Engineer: The target is an MD-2-related lipid-recognition domain-containing protein from Opisthorchiidae.

Target sequence: MQYFKLFTCGLLLCLSLVTDSLNYRDCGSRDVSVMTLRISSCNNEPCLLVRGKTVRIEIEFLALNNVDAEISEIRGSSGHGPPVLQFPEGGICAHLTPPCPIEKRKFYALIYRPKVNEKSTPGPQTVRFELVYRDGAKFMCIEIPVRVA

Starting minibinder: NERKRIIRRMLEILKKIREEVVKMLKEVAKMLKSNSENKEELERIMDILIVMYQAIRKMEEALQELL

This is the structural model for those sequences.
């Protein structure tokens, strides 16, 4: 009887489809499973990112382990050269809903509002959203193709 | 051409299943917050759903490599 109630509740939530997630590739996330990626103003893939414009990025994930994000100093990581999107300075807890600590089997949303870098090369590019622990291990890593305008 | 059409159809089906699994994960997570009566059973169900999610992602990745 409880399993029937569980499946019924899941069905009702499925009927409330309002927004689609972008297609992303996992590039080594360890303690989280990313569930959705949404970027404001992205109607078609690859997303069009306009230099100088602010976009809202929402990453929804499920925590696979308990993580003390403040002690671990999880930070955004940029690759070589000027990044297309700049991650905010500081830890992830200021951008996390619900707030830290990160508890196993709970869902969290990470929300950023970066500006597209004015110095980005226009054309097709890959954007990587990478969060690393203090020691460089990957907490979260996802990539998407974009077009910079 | 015909092969890639089948692969794309498989990817669309897997995407829909993945989205349903995420919805079920969210529903179980809500039950864990409000219902301690069956906590251990709900946690087991959630762990199964996580395995399902990860398997679907791996299947999607493998199919993308064939395109």
């Amino acid at each position: 009887m409880q399993y029937f109630k569980l499946f019924t509740c899941g069905l009702l939530l499925c009927l409330s489809l309002v927004t689609d997630s972008l297609n992303y590739r996992d590039c080594g996330s360890r303690d989280v499973s990313v569930m959705t990626l949404r970027i404001s103003s992205c109607n078609n893939e690859p997303c069009l990112l306009v230099r100088g414009k602010t976009v809202r990025i929402e990453i929804e994930f499920l925590a696979l382990n308990n993580v003390d994000a403040e002690i671990s100093e999880i930070r955004g990581s940029s690759g070589h050269g000027p990044p297309v999107l700049q991650f905010p300075e500081g830890g992830i807890c200021a951008h996390l809903t619900p707030p830290c600590p990160i508890e196993k089997r709970k869902f969290y949303a990470l929300i950023y509002r970066p500006k597209v870098n004015e110095k980005s090369t226009p054309g097709p590019q890959t954007v990587r959203f990478e969060l690393v622990y203090r020691d460089g291990a990957k907490f979260m890593c996802i990539e998407i193709p974009v077009r910079v305008a | 051409n015909e092969r890639k059409r089948i692969i794309r159809r498989m990817l669309e089906i897997l995407k829909k299943i993945r989205e349903e699994v995420v919805k079920m994960l969210k529903e179980v997570a809500k039950m864990l917050k409000s219902n301690s009566e069956n906590k251990e059973e709900l946690e087991r169900i959630m762990d199964i759903l996580i395995v399902m999610y990860q398997a679907i992602r791996k299947m999607e990745e493998a199919l993308q490599e064939l395109l």

Analyst: All structures and changes in binding here are predictions, not measurements.

Engineer: The first trial makes Lys26Met, Val28Tyr and Ile45Trp in the binder. Lys26 forms a salt bridge with target Glu60 and rests against Phe107, while the other two have no steady contact. What happens?

Analyst: The variant is predicted to bind worse, so the starting design remains the template, our best so far. Met26 touches target Met35 and Phe107, but neither new aromatic ring engages. The binder shifts toward target Lys104, and its Glu43 loses a salt bridge with target Arg105, which may contribute.

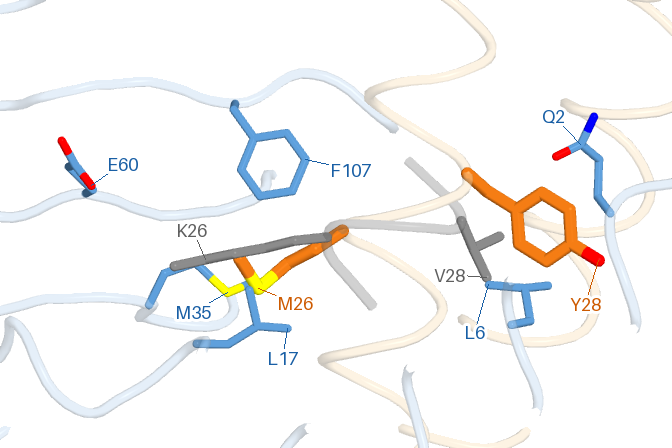
Lys26Met and Val28Tyr with target Met35, Glu60 and Phe107, showing old side chains in gray, new ones in orange and target residues in blue. Only one of the repeated predictions is pictured each time, with dashes for its possible hydrogen bonds; some don't hold up in repeat predictions, and the text doesn't count them.

Engineer: What about Asn38Ser, Glu43Asp, Ile50Phe and Arg57Leu? Asn38 is an uninvolved loop residue. Glu43 pairs with target Arg105, Ile50 meets Leu62 and Leu64, and Arg57 hydrogen-bonds to Tyr24.

Analyst: The modelled interaction gets much weaker, with no reliable placement of the binder. Leucine cannot make arginine's side-chain hydrogen bonds, and phenylalanine may crowd the target's leucines, but the effects cannot be separated.

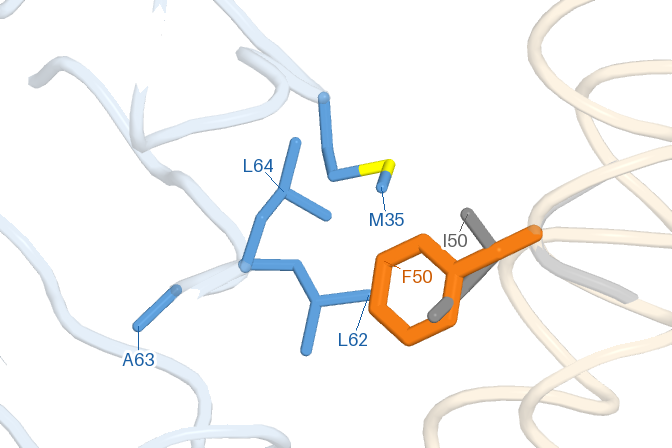
Ile50Phe, laid onto the template's pose, near target Leu62 and Leu64.

Engineer: Next come Glu41Asp, Glu43Asn and Asp47Ile. Glu41 makes no lasting contact, while Glu43 and Asp47 both form salt bridges with target Arg105.

Analyst: By the model, this binder is far less likely to bind, and its position is uncertain. Neutralizing both acids probably leaves the positive charge of Arg105 without a partner.

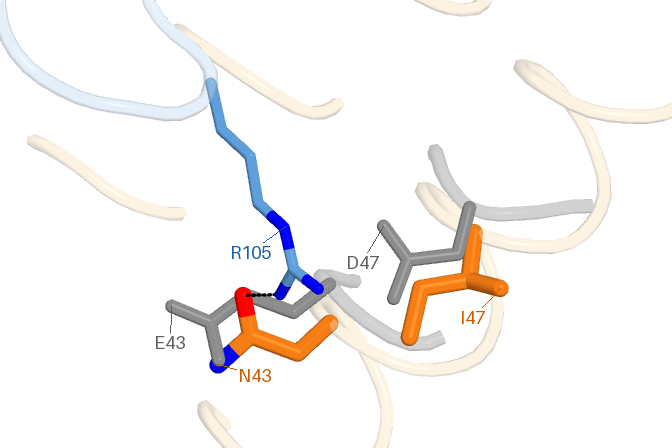
Glu43Asn and Asp47Ile with target Arg105.

Engineer: How do Ile7Val, Asn38His, Met46His and Tyr53Phe fare? The first two sites are out of contact. Met46 lies against target Leu62 and Arg105, and Tyr53 touches Met35 while hydrogen-bonding to Tyr24 and the Val34 backbone.

Analyst: Predicted binding is about the same, and the template stays. His46 keeps both neighbors, and Phe53 still touches Met35 without the hydrogen bonds, suggesting that the hydroxyl is dispensable. Elsewhere, binder Lys15 gains a salt bridge with target Asp20, while binder Ala29 loses Phe107 and Arg57 loses its hydrogen bond to the Tyr24 side chain.

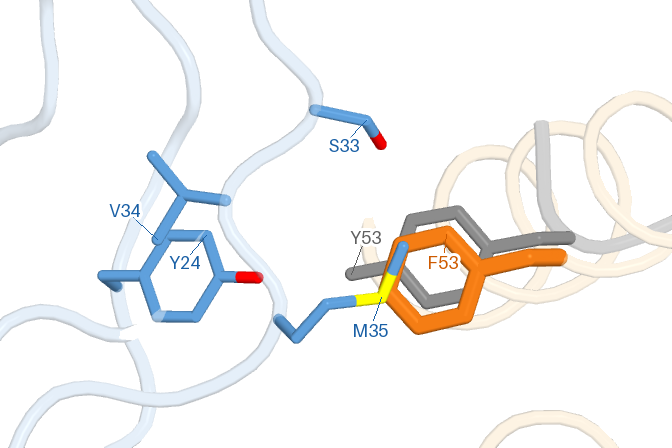
Tyr53Phe beside target Tyr24, Val34 and Met35.

Engineer: Consider Lys23Tyr, Lys26Asn and Ala29Tyr. Lys23 has no regular partner, Lys26 reaches target Glu60 and Phe107, and Ala29 also touches Phe107.

Analyst: This combination is predicted to bind much worse, and no dependable pose emerges. Alanine is tiny, so its contact implies a close approach to Phe107 that may leave no room for tyrosine.

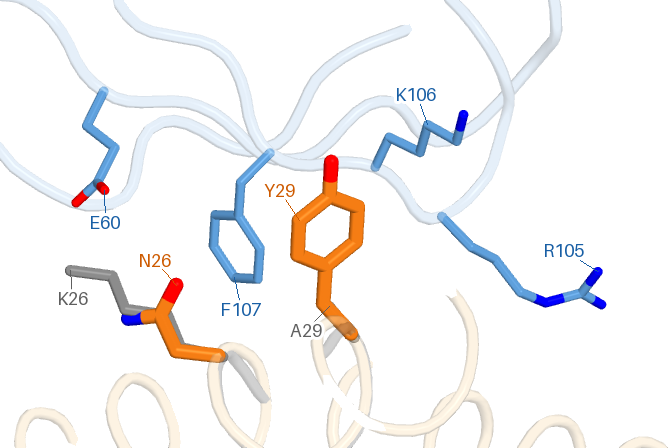
Lys26Asn and Ala29Tyr, overlaid on the template's pose, near target Glu60 and Phe107.

Engineer: And Ala29Ile with Glu37Asp and Ile45Pro? Of the original residues, only Ala29 touches the target, at Phe107.

Analyst: The modelled interaction becomes far weaker, with no clear docking position. Isoleucine may be too bulky there. Proline also lacks the backbone NH that a helix needs, so Pro45 could distort the binder's second helix.

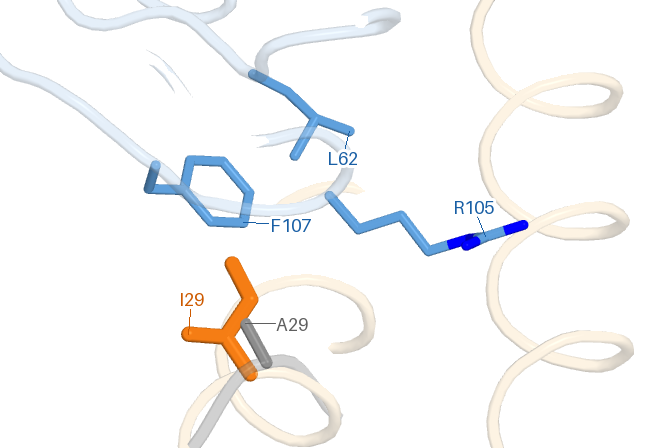
Ala29Ile, placed on the template's pose, near target Leu62, Arg105 and Phe107.

Engineer: The next trial has Arg18Lys, Asn38Arg, Glu41Asp and Glu43Met. Only Glu43 has a steady partner, lying along target Arg105 and pairing with its charge.

Analyst: The model makes this one less likely to bind. Met43 still lies along Arg105 but cannot form the salt bridge, which suggests that shape alone is insufficient. The other new residues stay out of contact. As before, binder Lys15 gains target Asp20 and binder Arg57 loses a hydrogen bond to Tyr24.

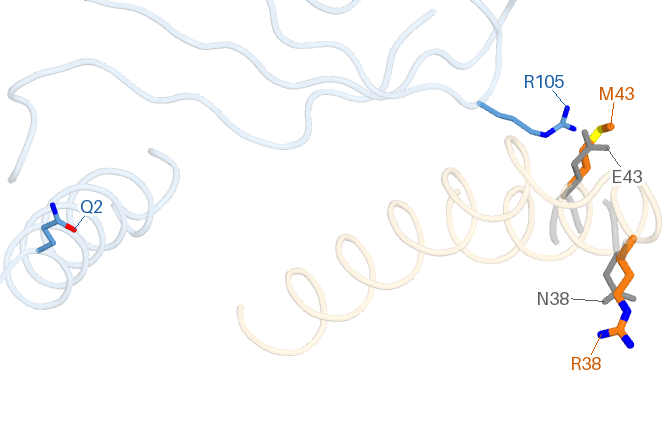
Glu43Met and Asn38Arg with target Gln2 and Arg105.

Engineer: What comes of Glu27Ile, Ala29Ile, Met31Ser and Asn38Leu? Again, only Ala29 meets the target, at Phe107.

Analyst: Predicted binding is much worse, and the pose is unresolved. Every enlargement of Ala29 has now accompanied a large loss, consistent with crowding, though other mutations are always present.

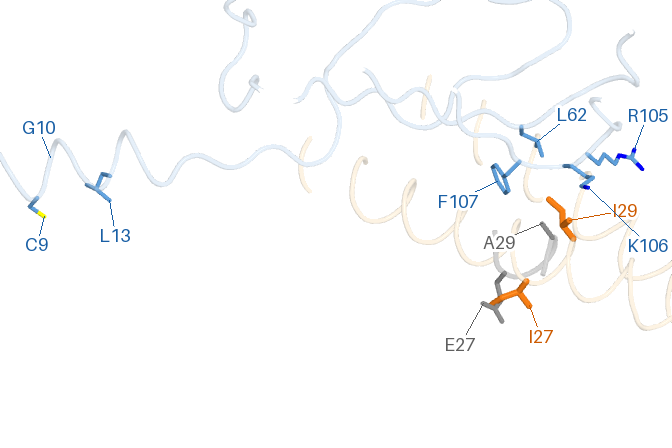
Ala29Ile and Glu27Ile with target residues including Leu62 and Phe107.

Engineer: Take Glu37Ile, Asn38His, Met46Gln and Tyr53Leu. The first two are loop sites without partners. Met46 touches target Leu62 and Arg105, and Tyr53 contacts Tyr24, Val34 and Met35.

Analyst: The binder is far less likely to bind, by the model, which cannot place it convincingly. His38 also appears in the neutral trial, so suspicion falls elsewhere. Leucine lacks a flat ring to lay against Met35, and glutamine may suit Leu62 poorly.

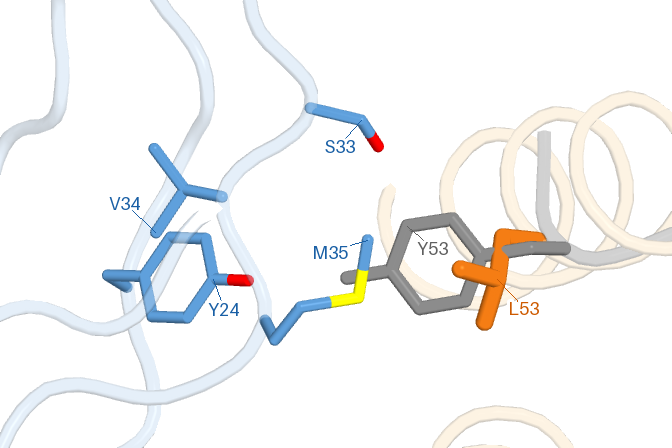
Tyr53Leu with target Tyr24, Val34 and Met35.

Engineer: How about Glu27Ser, Met31Gln, Asp47Glu and Ile50Met? The first two sites make no steady contact. Asp47 pairs with target Arg105, and Ile50 nestles against Leu62 and Leu64.

Analyst: The modelled interaction gets much weaker, leaving no trustworthy pose. The interface mutations preserve charge and hydrophobicity, so side-chain length and shape may matter, but the contacts do not settle the cause.

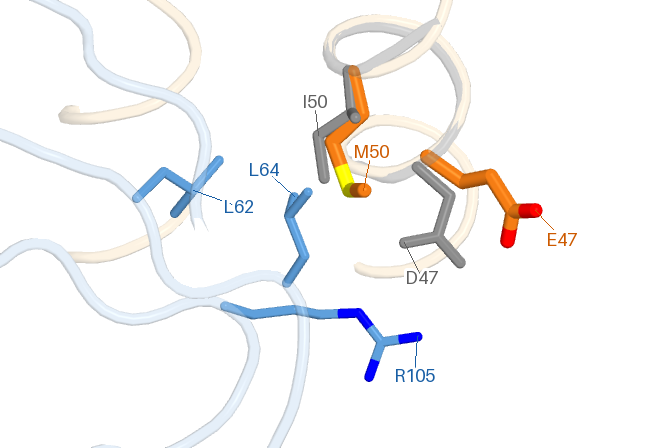
Ile50Met and Asp47Glu, set on the template's pose, beside target Leu62, Leu64 and Arg105.

Engineer: Now Arg18Ala, Leu25Ile, Lys26Glu and Glu37Gln. Leu25 touches target Leu62 and Phe107, Lys26 meets Glu60 and Phe107, and the others have no regular partners.

Analyst: This variant is predicted to bind far worse and has no settled position. Glu26 would put a negative charge near target Glu60, probably causing repulsion. Isoleucine branches closer to the backbone than leucine and may also fit less well.

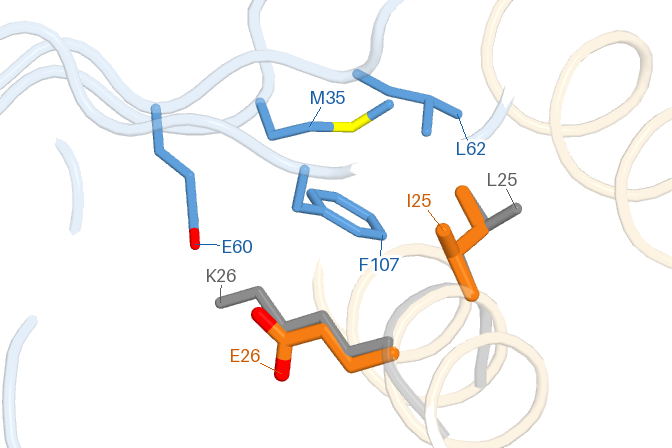
Leu25Ile and Lys26Glu, laid onto the template's pose, near target Glu60, Leu62 and Phe107.

Engineer: What if Lys26Glu comes with Glu20Phe and Tyr53Arg? Binder Glu20 is out of contact, Lys26 pairs with target Glu60, and Tyr53 sits by Tyr24, Val34 and Met35.

Analyst: The model rates binding as much less likely and finds no convincing arrangement. The same repulsion may apply, and Arg53 would bring a charge against hydrophobic Met35.

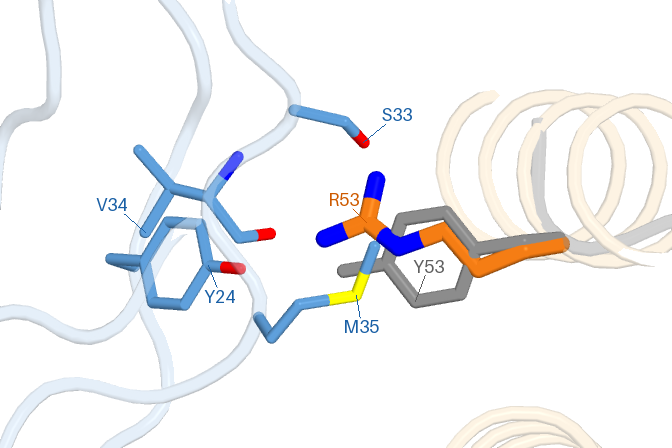
Tyr53Arg, overlaid on the template's pose, by target Tyr24, Val34 and Met35.

Engineer: Then there are Lys23Tyr, Met46Tyr and Tyr53Ile. Lys23 has no partner, Met46 contacts target Leu62 and Arg105, and Tyr53 rests on Met35 with hydrogen bonds to Tyr24 and Val34.

Analyst: The modelled interaction weakens greatly, and the placement is unreliable. Leucine, arginine and isoleucine at binder position 53 all accompany large losses, hinting that an aromatic ring matters. Tyr23 and Tyr46 cannot be cleared, however.

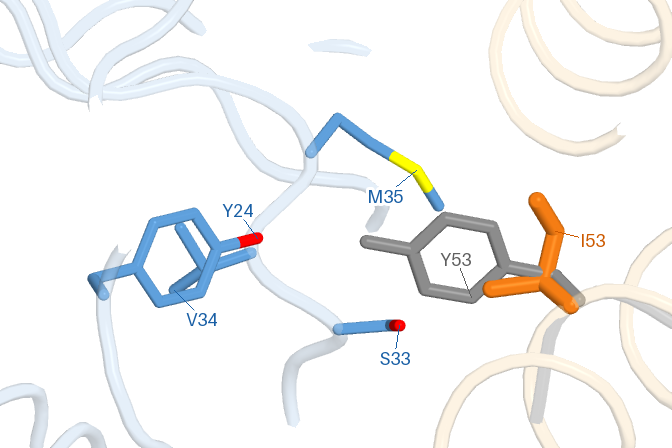
Tyr53Ile, placed on the template's pose, near target Tyr24, Val34 and Met35.

Engineer: What do Lys26Arg, Tyr53Phe and Gln64Arg do? Lys26 meets target Glu60 and Phe107, Tyr53 contacts Tyr24, Val34 and Met35, and Gln64 has no steady contact.

Analyst: This design is predicted to bind better and becomes the template, carrying all three mutations forward. Arg26 keeps lysine's contacts, and Phe53 rests on target Val34 and Met35. Arg64 touches and hydrogen-bonds to target Asn23. Binder Lys15 also pairs with target Asp20, and binder Glu61 meets target Arg25. Arginine's longer reach at position 64 is a plausible source of the gain, though no variant isolates it.

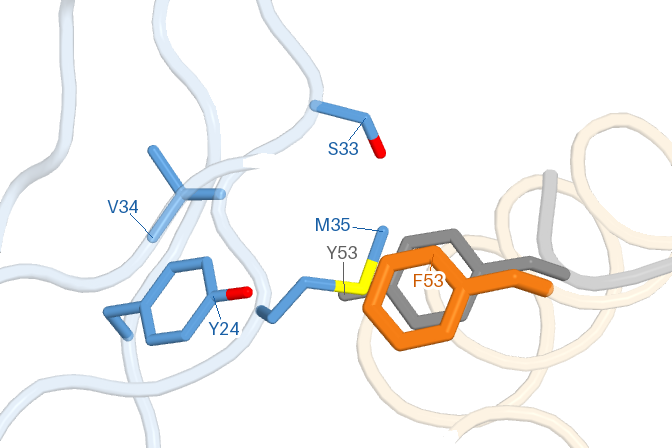
Tyr53Phe beside target Tyr24, Ser33, Val34 and Met35.

Engineer: On that template, what about Leu32Ile, Glu43Asp and Asp47Gly? Leu32 is out of contact, and both acids pair with target Arg105.

Analyst: The modelled interaction gets weaker, so the template stays. Asp43 retains the salt bridge but no longer lies along Arg105, and Gly47 hardly reaches it. The looser hold probably costs binding, and glycine may also destabilize the helix.

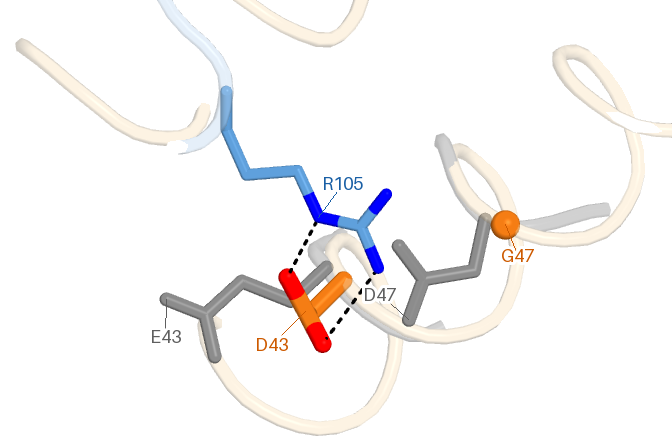
Glu43Asp and Asp47Gly beside target Arg105.

Engineer: Next are Glu19Lys, Arg26Lys, Met46Phe and Glu65Asp. Glu19 sits near the like charge of target Asp20, Arg26 meets Glu60 and Phe107, Met46 touches Leu62 and Arg105, and Glu65 has no partner.

Analyst: By the model, this design is more likely to bind, and it becomes the template with all four mutations. Lys19 forms a salt bridge with target Asp20, and Asp65 and Glu61 both pair with target Arg25. Phe46 keeps methionine's neighbors, and binder Arg57 gains a hydrogen bond to the Tyr24 backbone. Lys26 touches only Phe107, so the Glu60 salt bridge appears dispensable, and binder Leu25 loses target Met35 and Phe107. Better charge matching on the target's loop probably outweighs those losses.

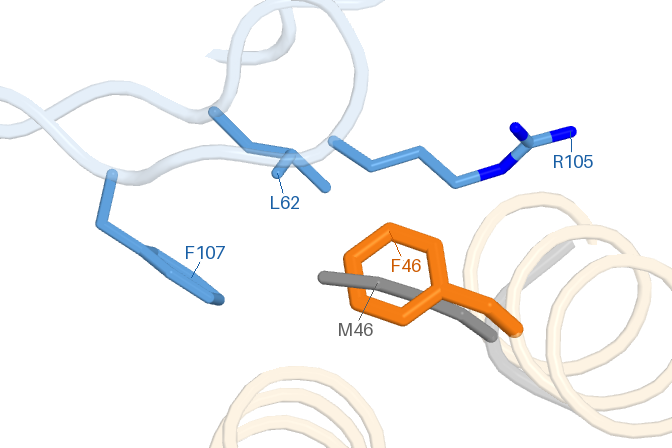
Met46Phe with target Leu62, Arg105 and Phe107.

Engineer: And Arg57Val, Glu61Asp, Arg64Ile and Asp65Glu? Arg57 hydrogen-bonds to target Tyr24 and Arg64 to Asn23. Glu61 and Asp65 pair with Arg25, and Glu61 also bonds to the Asp26 backbone.

Analyst: The variant is predicted to bind far worse. Asp61 only grazes target Arg25, and the other three lose steady contact. The binder shifts, separating its Lys15 from target Asp20 and its Leu25 from Leu62. Losing the polar network along this loop is the likely cause.

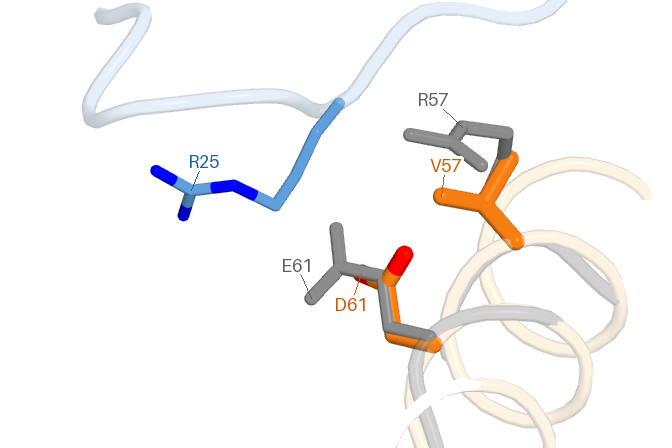
Glu61Asp and Arg57Val with target Arg25, the template laid onto the new pose.

Engineer: Which design is best overall?

Analyst: The current template, which has a confidently modelled interface and is predicted to bind far better than the start. It carries Glu19Lys, Met46Phe, Tyr53Phe, Gln64Arg and Glu65Asp, with lysine restored at position 26.

Final sequence: NERKRIIRRMLEILKKIRKEVVKMLKEVAKMLKSNSENKEELERIFDILIVMFQAIRKMEEALRDLL

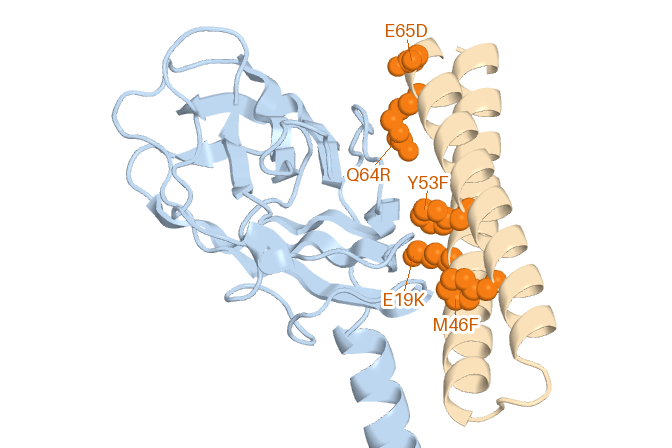
The final complex, with the target pale blue, the binder pale orange and side chains that differ from the start as orange spheres.

Engineer: So what does this target want from a binder?

Analyst: The predictions favor hydrophobic contact flanked by matched charges. Binder Leu25, Phe46 and Ile50 cover target Leu62, with Ile50 also reaching Leu64. Lys26 lies against target Phe107, and an aromatic ring at position 53 against Met35. On one side, binder Glu43 and Asp47 hold target Arg105. On the other, the target's loop takes lysines at binder positions 15 and 19 for Asp20, acids at 61 and 65 for Arg25, and arginines at 57 and 64 for Tyr24 and Asn23.

Since the mutations come in groups, the warnings are inferences. The predictions argue against neutralizing the acids facing Arg105, enlarging Ala29, placing an acid at 26, replacing Ile50, removing the ring at 53, putting proline or glycine in the second helix, or trading the loop-facing arginines for short hydrophobic side chains.